Biochemist: How does a binder cover a patch of isoleucines while satisfying the backbone groups and charges around it? That is the problem posed by this site on a type II toxin-antitoxin system VapC family toxin from Chitinophaga.

The target: MKRYLLDTGILVHYARQSDLYKEIEAQEKLTAADCIPMISVVTYGEILSFAQQKNWVTKRKQEIQKLINRIIIIDINSSDSNLLDAYSTIDAYSKGKLPGHPLGKSSITMGKNDIWIAATALVAKAKLLTVDNDFDHLNEKYIKVIKFQQK

The starting binder, a 68-residue minibinder: YKYSMDLDLTPAQKRRLEALARRLAREMGVDDVKVEILGSTDDRVYVGLYSNDLDLLMSFNFARFASQ

Structure prediction before any mutation:
Amino acid sequence: MKRYLLDTGILVHYARQSDLYKEIEAQEKLTAADCIPMISVVTYGEILSFAQQKNWVTKRKQEIQKLINRIIIIDINSSDSNLLDAYSTIDAYSKGKLPGHPLGKSSITMGKNDIWIAATALVAKAKLLTVDNDFDHLNEKYIKVIKFQQK
Amino acid sequence: YKYSMDLDLTPAQKRRLEALARRLAREMGVDDVKVEILGSTDDRVYVGLYSNDLDLLMSFNFARFASQ
Repeated sequence: MKRYLLDTGILVHYARQSDLYKEIEAQEKLTAADCIPMISVVTYGEILSFAQQKNWVTKRKQEIQKLINRIIIIDINSSDSNLLDAYSTIDAYSKGKLPGHPLGKSSITMGKNDIWIAATALVAKAKLLTVDNDFDHLNEKYIKVIKFQQK
Repeated sequence: YKYSMDLDLTPAQKRRLEALARRLAREMGVDDVKVEILGSTDDRVYVGLYSNDLDLLMSFNFARFASQ
């Protein structure tokens, strides 16, 4: 089974069935039966906030809800030591402060939700699909990042 | 954990949801798990996956099926 974690940008493109959606689907086939699309609960919060900020009409809200109904949402639980360990490791590594694991460049302070998203991809062993550069330093180190250029 | 205040799943519904959650766990590469339905709403079912030592391995939710 192919496991993908989607960020907010990817999710919006899928809801709109944009040109970028067509490119991603041609390459990764996220709608295929052997694919497990996932998001972090923080991504769900982001899409809900985005819909309010943009004052989305009912039809757009319905399209995103249809998509969410096909997606597994990974929760954040204080008892999930693997997820908490992944969060702390990724953040410390990005800041160049993880003992024995030098970053090899200037410190990176990630957005808090991006740390949770990367940690979720790590523990779910999912490829992270994103339109952002914010995960580039984690690629092939902690997670697999599949990046698409936003149009 | 916060359970649904309306824990009204029948035993058959609970068994079906547990079987689905276990199948999803295997497909996500999380084997040899104890599955617990933590609660549900009209829209989503909330699941905890535990090791045999009762360590939480993953917590997730998915859409409640309308036709069962």

Structural biologist: Every structure and outcome here is computed, and none is measured. At the start, the binder's third strand pairs with the target's backbone at Ile73 and Asp75, while its first helix lies against the target's Ile36 and Ile72. Each binder mutant is compared with the incumbent, the best design so far.

Biochemist: Take arginine 44 to tyrosine. This second-strand arginine hydrogen-bonds to the backbone of the target's Ile68 and Ile71 and rests on its Ile73. Briefly, what happens to binding?

Structural biologist: It is predicted to fall sharply, and no reliable complex emerges. Tyrosine probably cannot replace a flexible side chain that donates several hydrogen bonds.

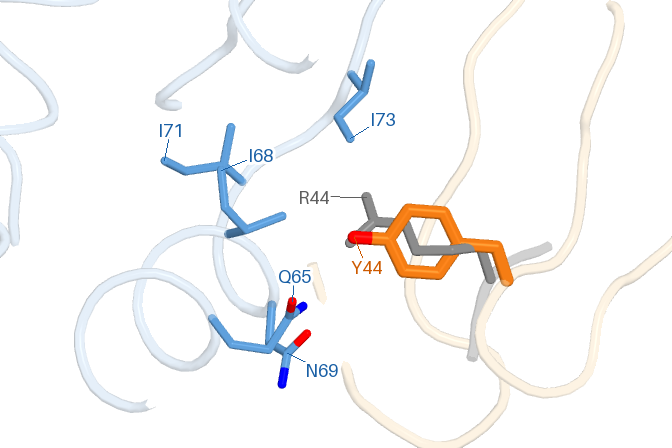
Arginine 44 to tyrosine, overlaid on the earlier pose near the target's Ile68, Ile71 and Ile73, with the old side chain gray, the new orange and target residues blue. These views use one predicted model apiece and draw its polar contacts as dashes; the text goes by what most predictions agree on, which may be fewer bonds.

Biochemist: Next, methionine 28 to tryptophan with phenylalanine 60 to tyrosine. The methionine touches the target's Ile36, Met38 and Ile72, the phenylalanine its Ile72 and Ile74. Would the pair be worth keeping?

Structural biologist: No, predicted binding declines steeply, with no dependable pose. Extra bulk or a buried hydroxyl could upset this nonpolar patch.

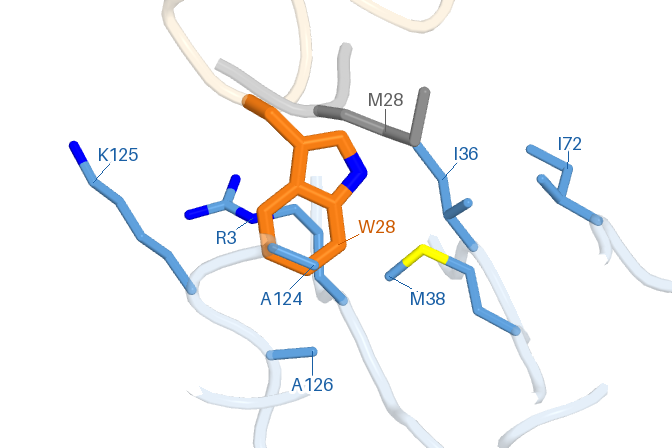
Methionine 28 to tryptophan, overlaid on the earlier pose by the target's Ile36, Met38 and Ile72.

Biochemist: Consider lysine 34 to arginine, aspartate 43 to proline and alanine 63 to asparagine. Only the alanine has a steady contact, with the target's Asn69. I claim this binds better. Agree?

Structural biologist: Disagree; it is predicted to be about equal, though posed differently, so the incumbent stays. Pro43 grazes the target's Asn69, and the other two make no lasting contact.

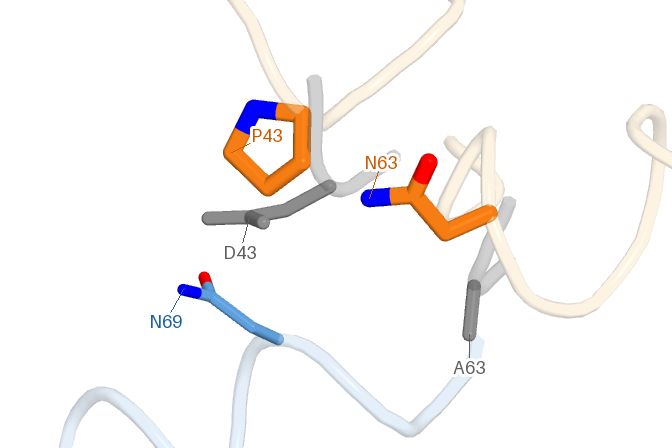
Alanine 63 to asparagine and aspartate 43 to proline near the target's Asn69, with the old binder overlaid on the new pose.

Biochemist: Tyrosine 1 to histidine, with leucine 56 to tyrosine? The first has no steady partner, while the loop leucine lies against the target's Asn77, Ser79 and Asp80.

Structural biologist: Modelled binding is badly impaired, and the placement is uncertain. A ring may fit poorly at 56, though neither mutation is tested alone.

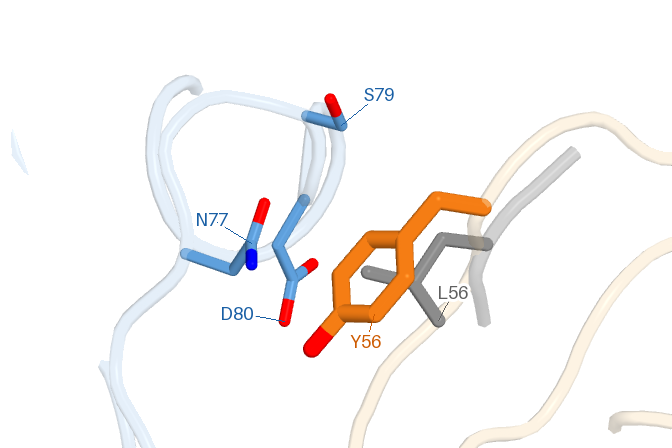
Leucine 56 to tyrosine beside the target's Asn77, Ser79 and Asp80.

Biochemist: Tyr46, on the binder's second strand, just brushes the target's Asp75. Is tyrosine 46 to glutamine worth adopting?

Structural biologist: Not especially; predicted binding barely changes, so it is left out. Gln46 hydrogen-bonds to the target's Asp75 and the binder's Glu27 pairs with the target's Arg3, but the binder's Leu56 loses contacts. Gains and losses may cancel.

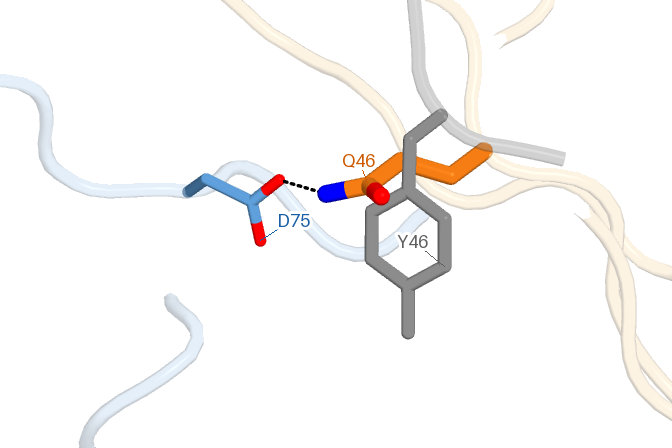
Tyrosine 46 to glutamine beside the target's Asp75.

Biochemist: Now leucine 24 to glutamine and methionine 58 to asparagine, which touch the target's Ile72 and Ala124 respectively. Suppose I call that a better binder.

Structural biologist: I disagree; the prediction is far worse, without a trustworthy pose. Both put polar amides against nonpolar partners, probably shedding water for little return.

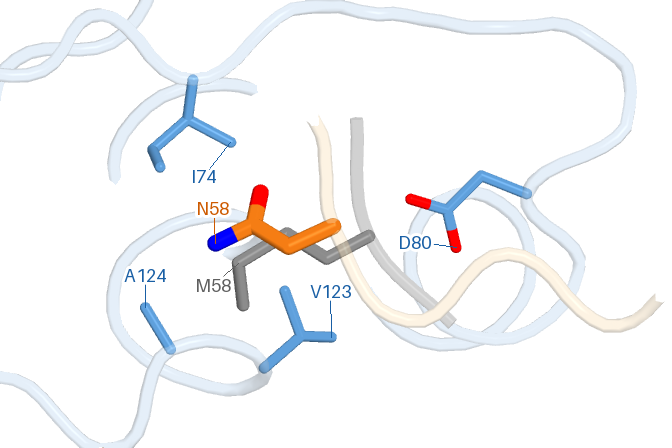
Methionine 58 to asparagine, overlaid on the earlier pose near the target's Ile74 and Ala124.

Biochemist: Try glutamate 27 to aspartate, leucine 56 to proline and leucine 57 to lysine. The glutamate touches the target's Met1 and Ile36, Leu56 its loop around Asn77, and Leu57 only skims its Asp80. The effect?

Structural biologist: A large predicted loss, with no settled complex. Proline might distort the approach to the binder's third strand, but the three effects cannot be separated.

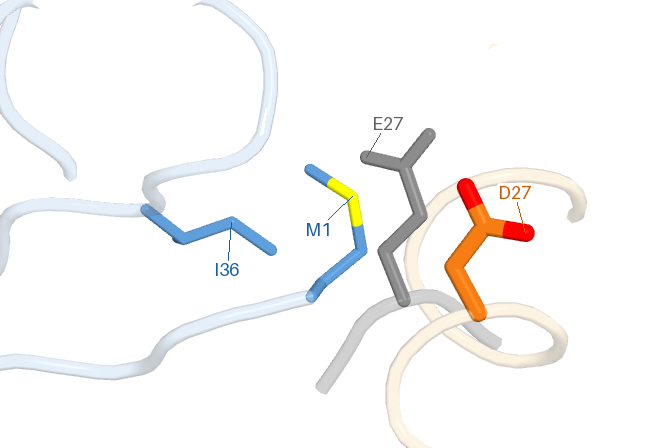
Glutamate 27 to aspartate, overlaid on the earlier pose near the target's Met1 and Ile36.

Biochemist: Would you keep leucine 24 to lysine with arginine 44 to tyrosine? These meet the target's Ile72 and its backbone at Ile68 and Ile71, respectively.

Structural biologist: No, computed binding collapses and no pose is convincing. Tyr44 does that alone, so we learn little about the lysine.

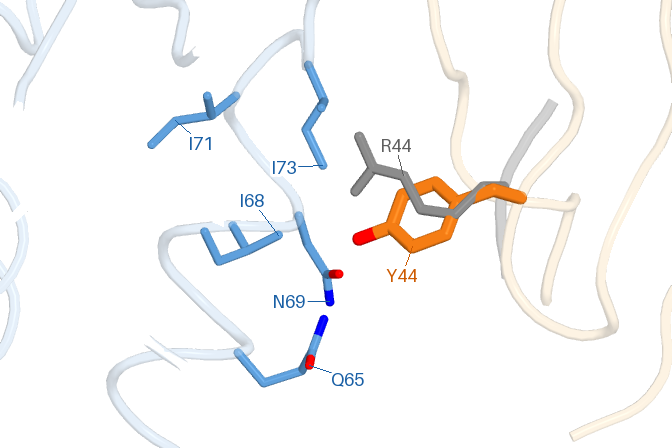
Arginine 44 to tyrosine, overlaid on the earlier pose among the target's Ile68, Ile71 and Ile73.

Biochemist: Arg44 also rests on the target's Ile73. My claim is that arginine 44 to isoleucine binds better.

Structural biologist: Disagree; it is predicted to be much worse, again with no reliable placement. Like the tyrosine, it suggests that nonpolar surface cannot replace arginine's reach and hydrogen bonding in this design.

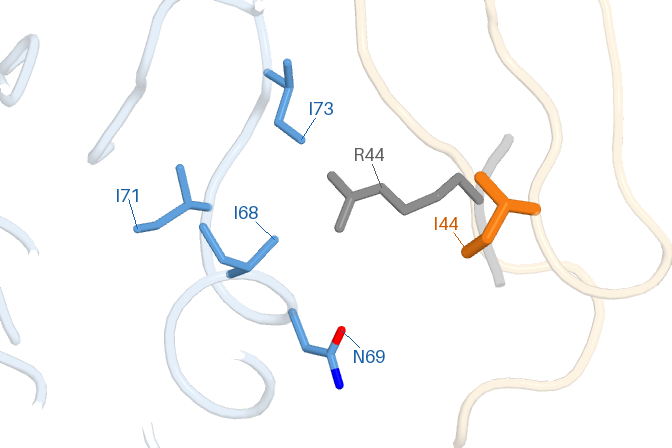
Arginine 44 to isoleucine, overlaid on the earlier pose near the target's Ile68, Ile71 and Ile73.

Biochemist: What about arginine 23 to methionine, glutamate 27 to aspartate and phenylalanine 60 to methionine? The arginine has no steady partner, the glutamate touches the target's Met1 and Ile36, and the phenylalanine its Ile72 and Ile74.

Structural biologist: Predicted binding improves, making this the incumbent. The pose shifts: Met23 meets the target's Arg3, Ala124 and Lys125, Asp27 its Lys125, and Met60 keeps both isoleucines. The binder's Arg16 and Ala19 gain contacts, while its Arg44 loses its hold. Broader helix contact may explain the gain, but no single mutation can be credited.

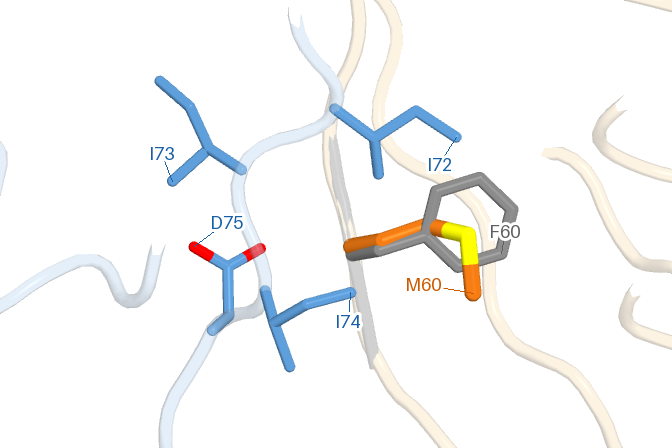
Phenylalanine 60 to methionine against the target's Ile72 through Asp75.

Biochemist: The binder's Ala19 now sits on the target's Met1. Would alanine 19 to aspartate be worth keeping?

Structural biologist: No, modelled binding declines. Asp19 finds no steady partner, and the binder's Arg16 and Leu20 leave the target's Ile36, despite gains elsewhere. A charge probably suits that nonpolar contact poorly.

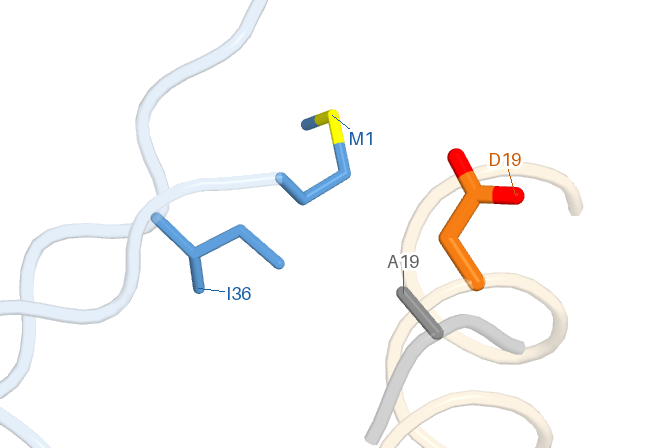
Alanine 19 to aspartate near the target's Met1 and Ile36.

Biochemist: The binder's Arg16 hydrogen-bonds to the backbone of the target's Cys35 and touches its Ile36 and Pro37. I propose that arginine 16 to leucine binds better.

Structural biologist: Disagree; it is predicted to bind worse. Leu16 contacts the target's Ile36 and Ile72, but the hydrogen bond goes, as does the binder's Ala19 contact. The new packing apparently fails to compensate.

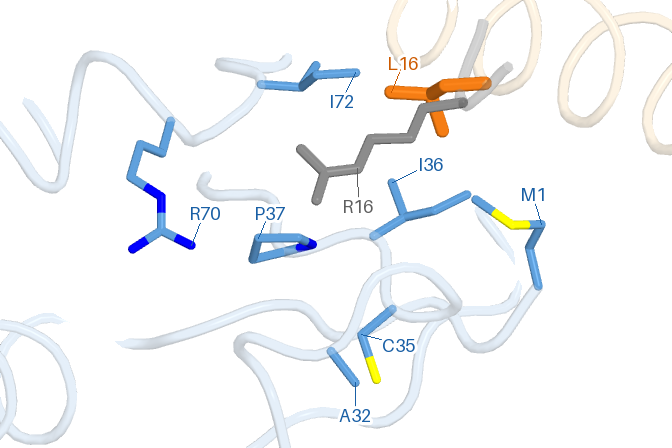
Arginine 16 to leucine near the target's Cys35, Ile36, Pro37 and Ile72.

Biochemist: The binder's Ser59 pairs backbone to backbone with the target's Asp75. Briefly, serine 59 to aspartate?

Structural biologist: It improves predicted binding and joins the incumbent. Asp59 keeps the pairing, touches the target's Asp75 and Asn77, and hydrogen-bonds to the latter. That bond may outweigh having two negative charges close together.

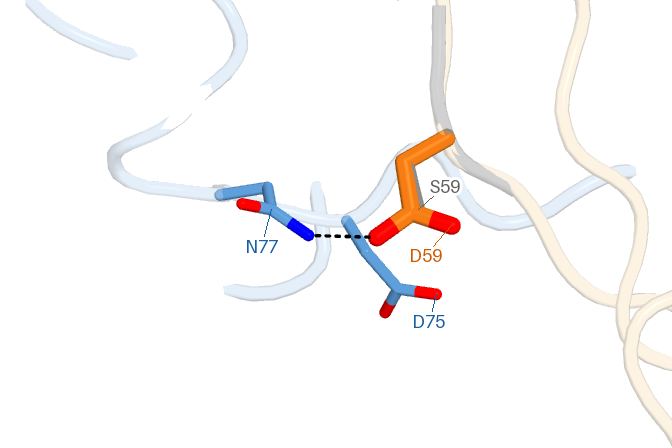
Serine 59 to aspartate beside the target's Asp75 and Asn77.

Biochemist: Would you adopt leucine 17 to alanine with phenylalanine 65 to tyrosine? The leucine has no steady target contact, and the phenylalanine lies on the target's Asn69.

Structural biologist: Yes, computed binding improves and both carry forward. Neither new residue steadily touches the target, so their contacts don't explain it. The pose shifts: the binder's Arg16 loses contacts, its Met23 and Leu24 reach the target's Ile36, and its Asp27 bonds to the backbone of the target's Met1.

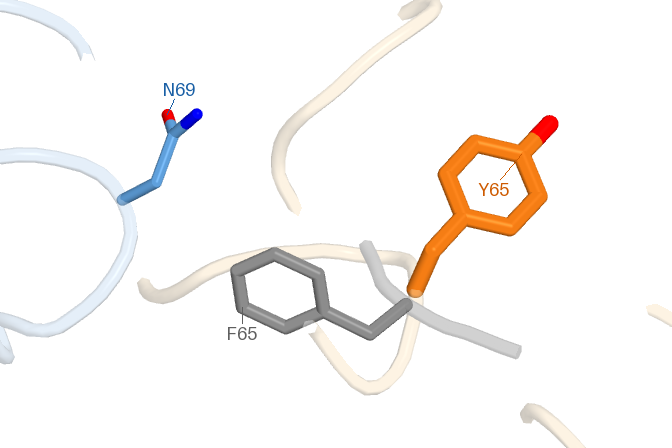
Phenylalanine 65 to tyrosine near the target's Asn69.

Biochemist: Take leucine 56 to methionine, methionine 58 to asparagine and asparagine 61 to glutamate. The first touches the target's Asn77 loop, the second its Ile74 and Ala124, and the third pairs with its Ile73 and hydrogen-bonds to its Asp75. I say binding improves.

Structural biologist: Disagree; the prediction is far worse, with no credible pose. Asn58 could sacrifice nonpolar packing, and Glu61 could repel the target's Asp75.

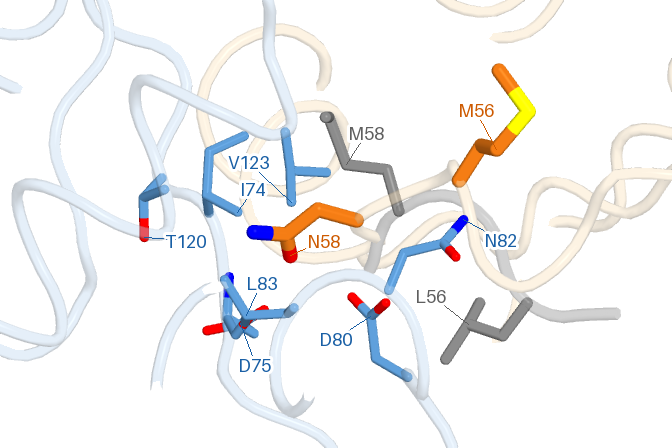
Leucine 56 to methionine and methionine 58 to asparagine, overlaid on the earlier pose near the target's Ile74, Asp80 and Val123.

Biochemist: The binder's Asp27 now hydrogen-bonds to the target's Met1 and Arg3, forms a salt bridge with that arginine and touches the target's Ile36. What does aspartate 27 to glutamate do?

Structural biologist: It severely impairs predicted binding, leaving no dependable pose. The charge is unchanged, so the extra methylene probably misplaces the carboxylate. The starting design accommodates glutamate, so this preference seems to depend on context.

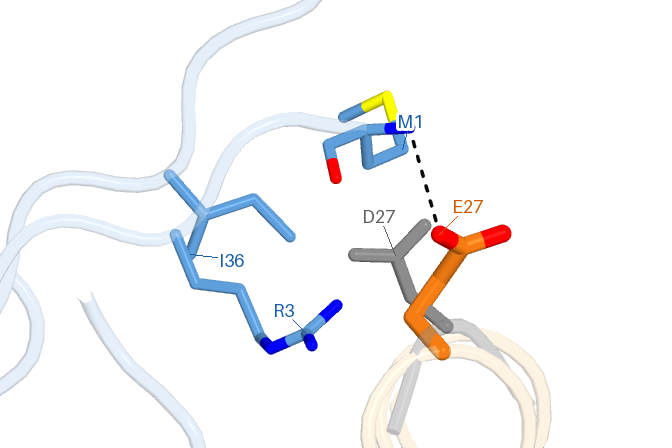
Aspartate 27 to glutamate by the target's Met1, Arg3 and Ile36.

Biochemist: And aspartate 27 to alanine with leucine 57 to lysine? The aspartate has those same partners, while the leucine grazes the target's Asp80, Asn82 and Val123. Worth keeping?

Structural biologist: No, predicted binding drops a long way. In a shifted pose, Ala27 merely touches the target's Arg3, while Lys57 pairs with the backbone of its Asp75 and touches its Asn77. Losing the aspartate's bonds may be the cost, though the strand pairing also changes.

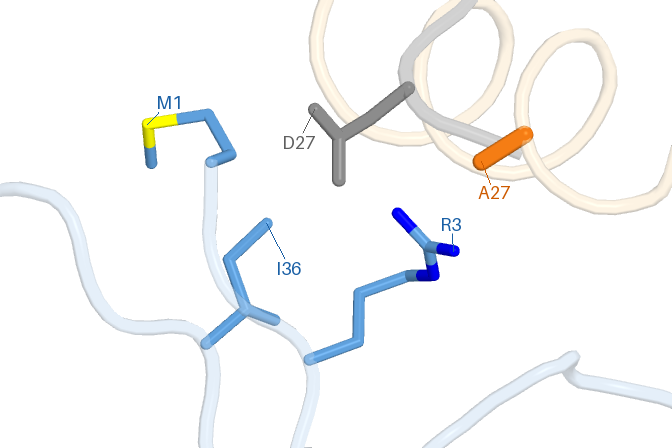
Aspartate 27 to alanine by the target's Met1, Arg3 and Ile36.

Biochemist: Which design comes out best overall?

Structural biologist: The incumbent, which carries Ala17, Met23, Asp27, Asp59, Met60 and Tyr65. Its predicted binding is far better than the start's, and its interface is confidently modelled.

Its sequence: YKYSMDLDLTPAQKRRAEALARMLARDMGVDDVKVEILGSTDDRVYVGLYSNDLDLLMDMNFARYASQ

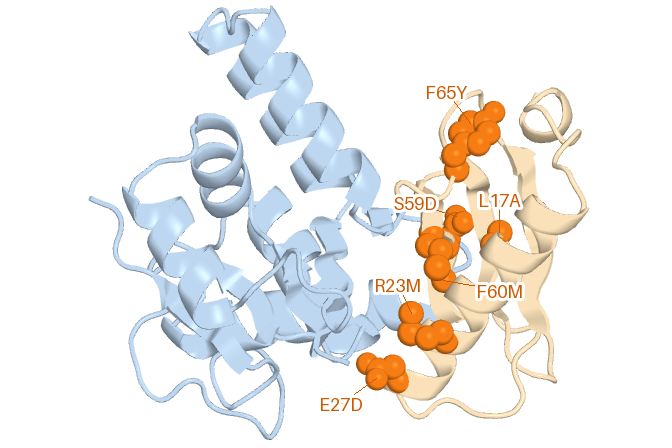
The final complex, with the target pale blue, the binder pale orange and side chains that differ from the start as orange spheres.

Biochemist: So what does this target want from a binder?

Structural biologist: The predictions favor a strand that pairs with the target's Ile73 and Asp75, here through the binder's Asn61 and Asp59, the latter also bonding to the target's Asn77. They favor nonpolar cover: the binder's Met23 and Leu24 on the target's Ile36, Met60 and Phe62 on its Ile72, and Met28 and Met58 on its Ala124, with Leu56 against its Asn77 loop.

Two charged binder residues appear to anchor the edges. Arg44 again reaches the target's backbone at Ile68 and Ile71 in the final model, and the short Asp27 engages the target's Met1 and Arg3. The predictions argue against tyrosine or isoleucine at 44 and against lengthening Asp27 in this pose. Less certainly, since those mutations come in groups, they discourage polar residues at 24 and 58, larger rings at 28 and 60, and replacing Leu56.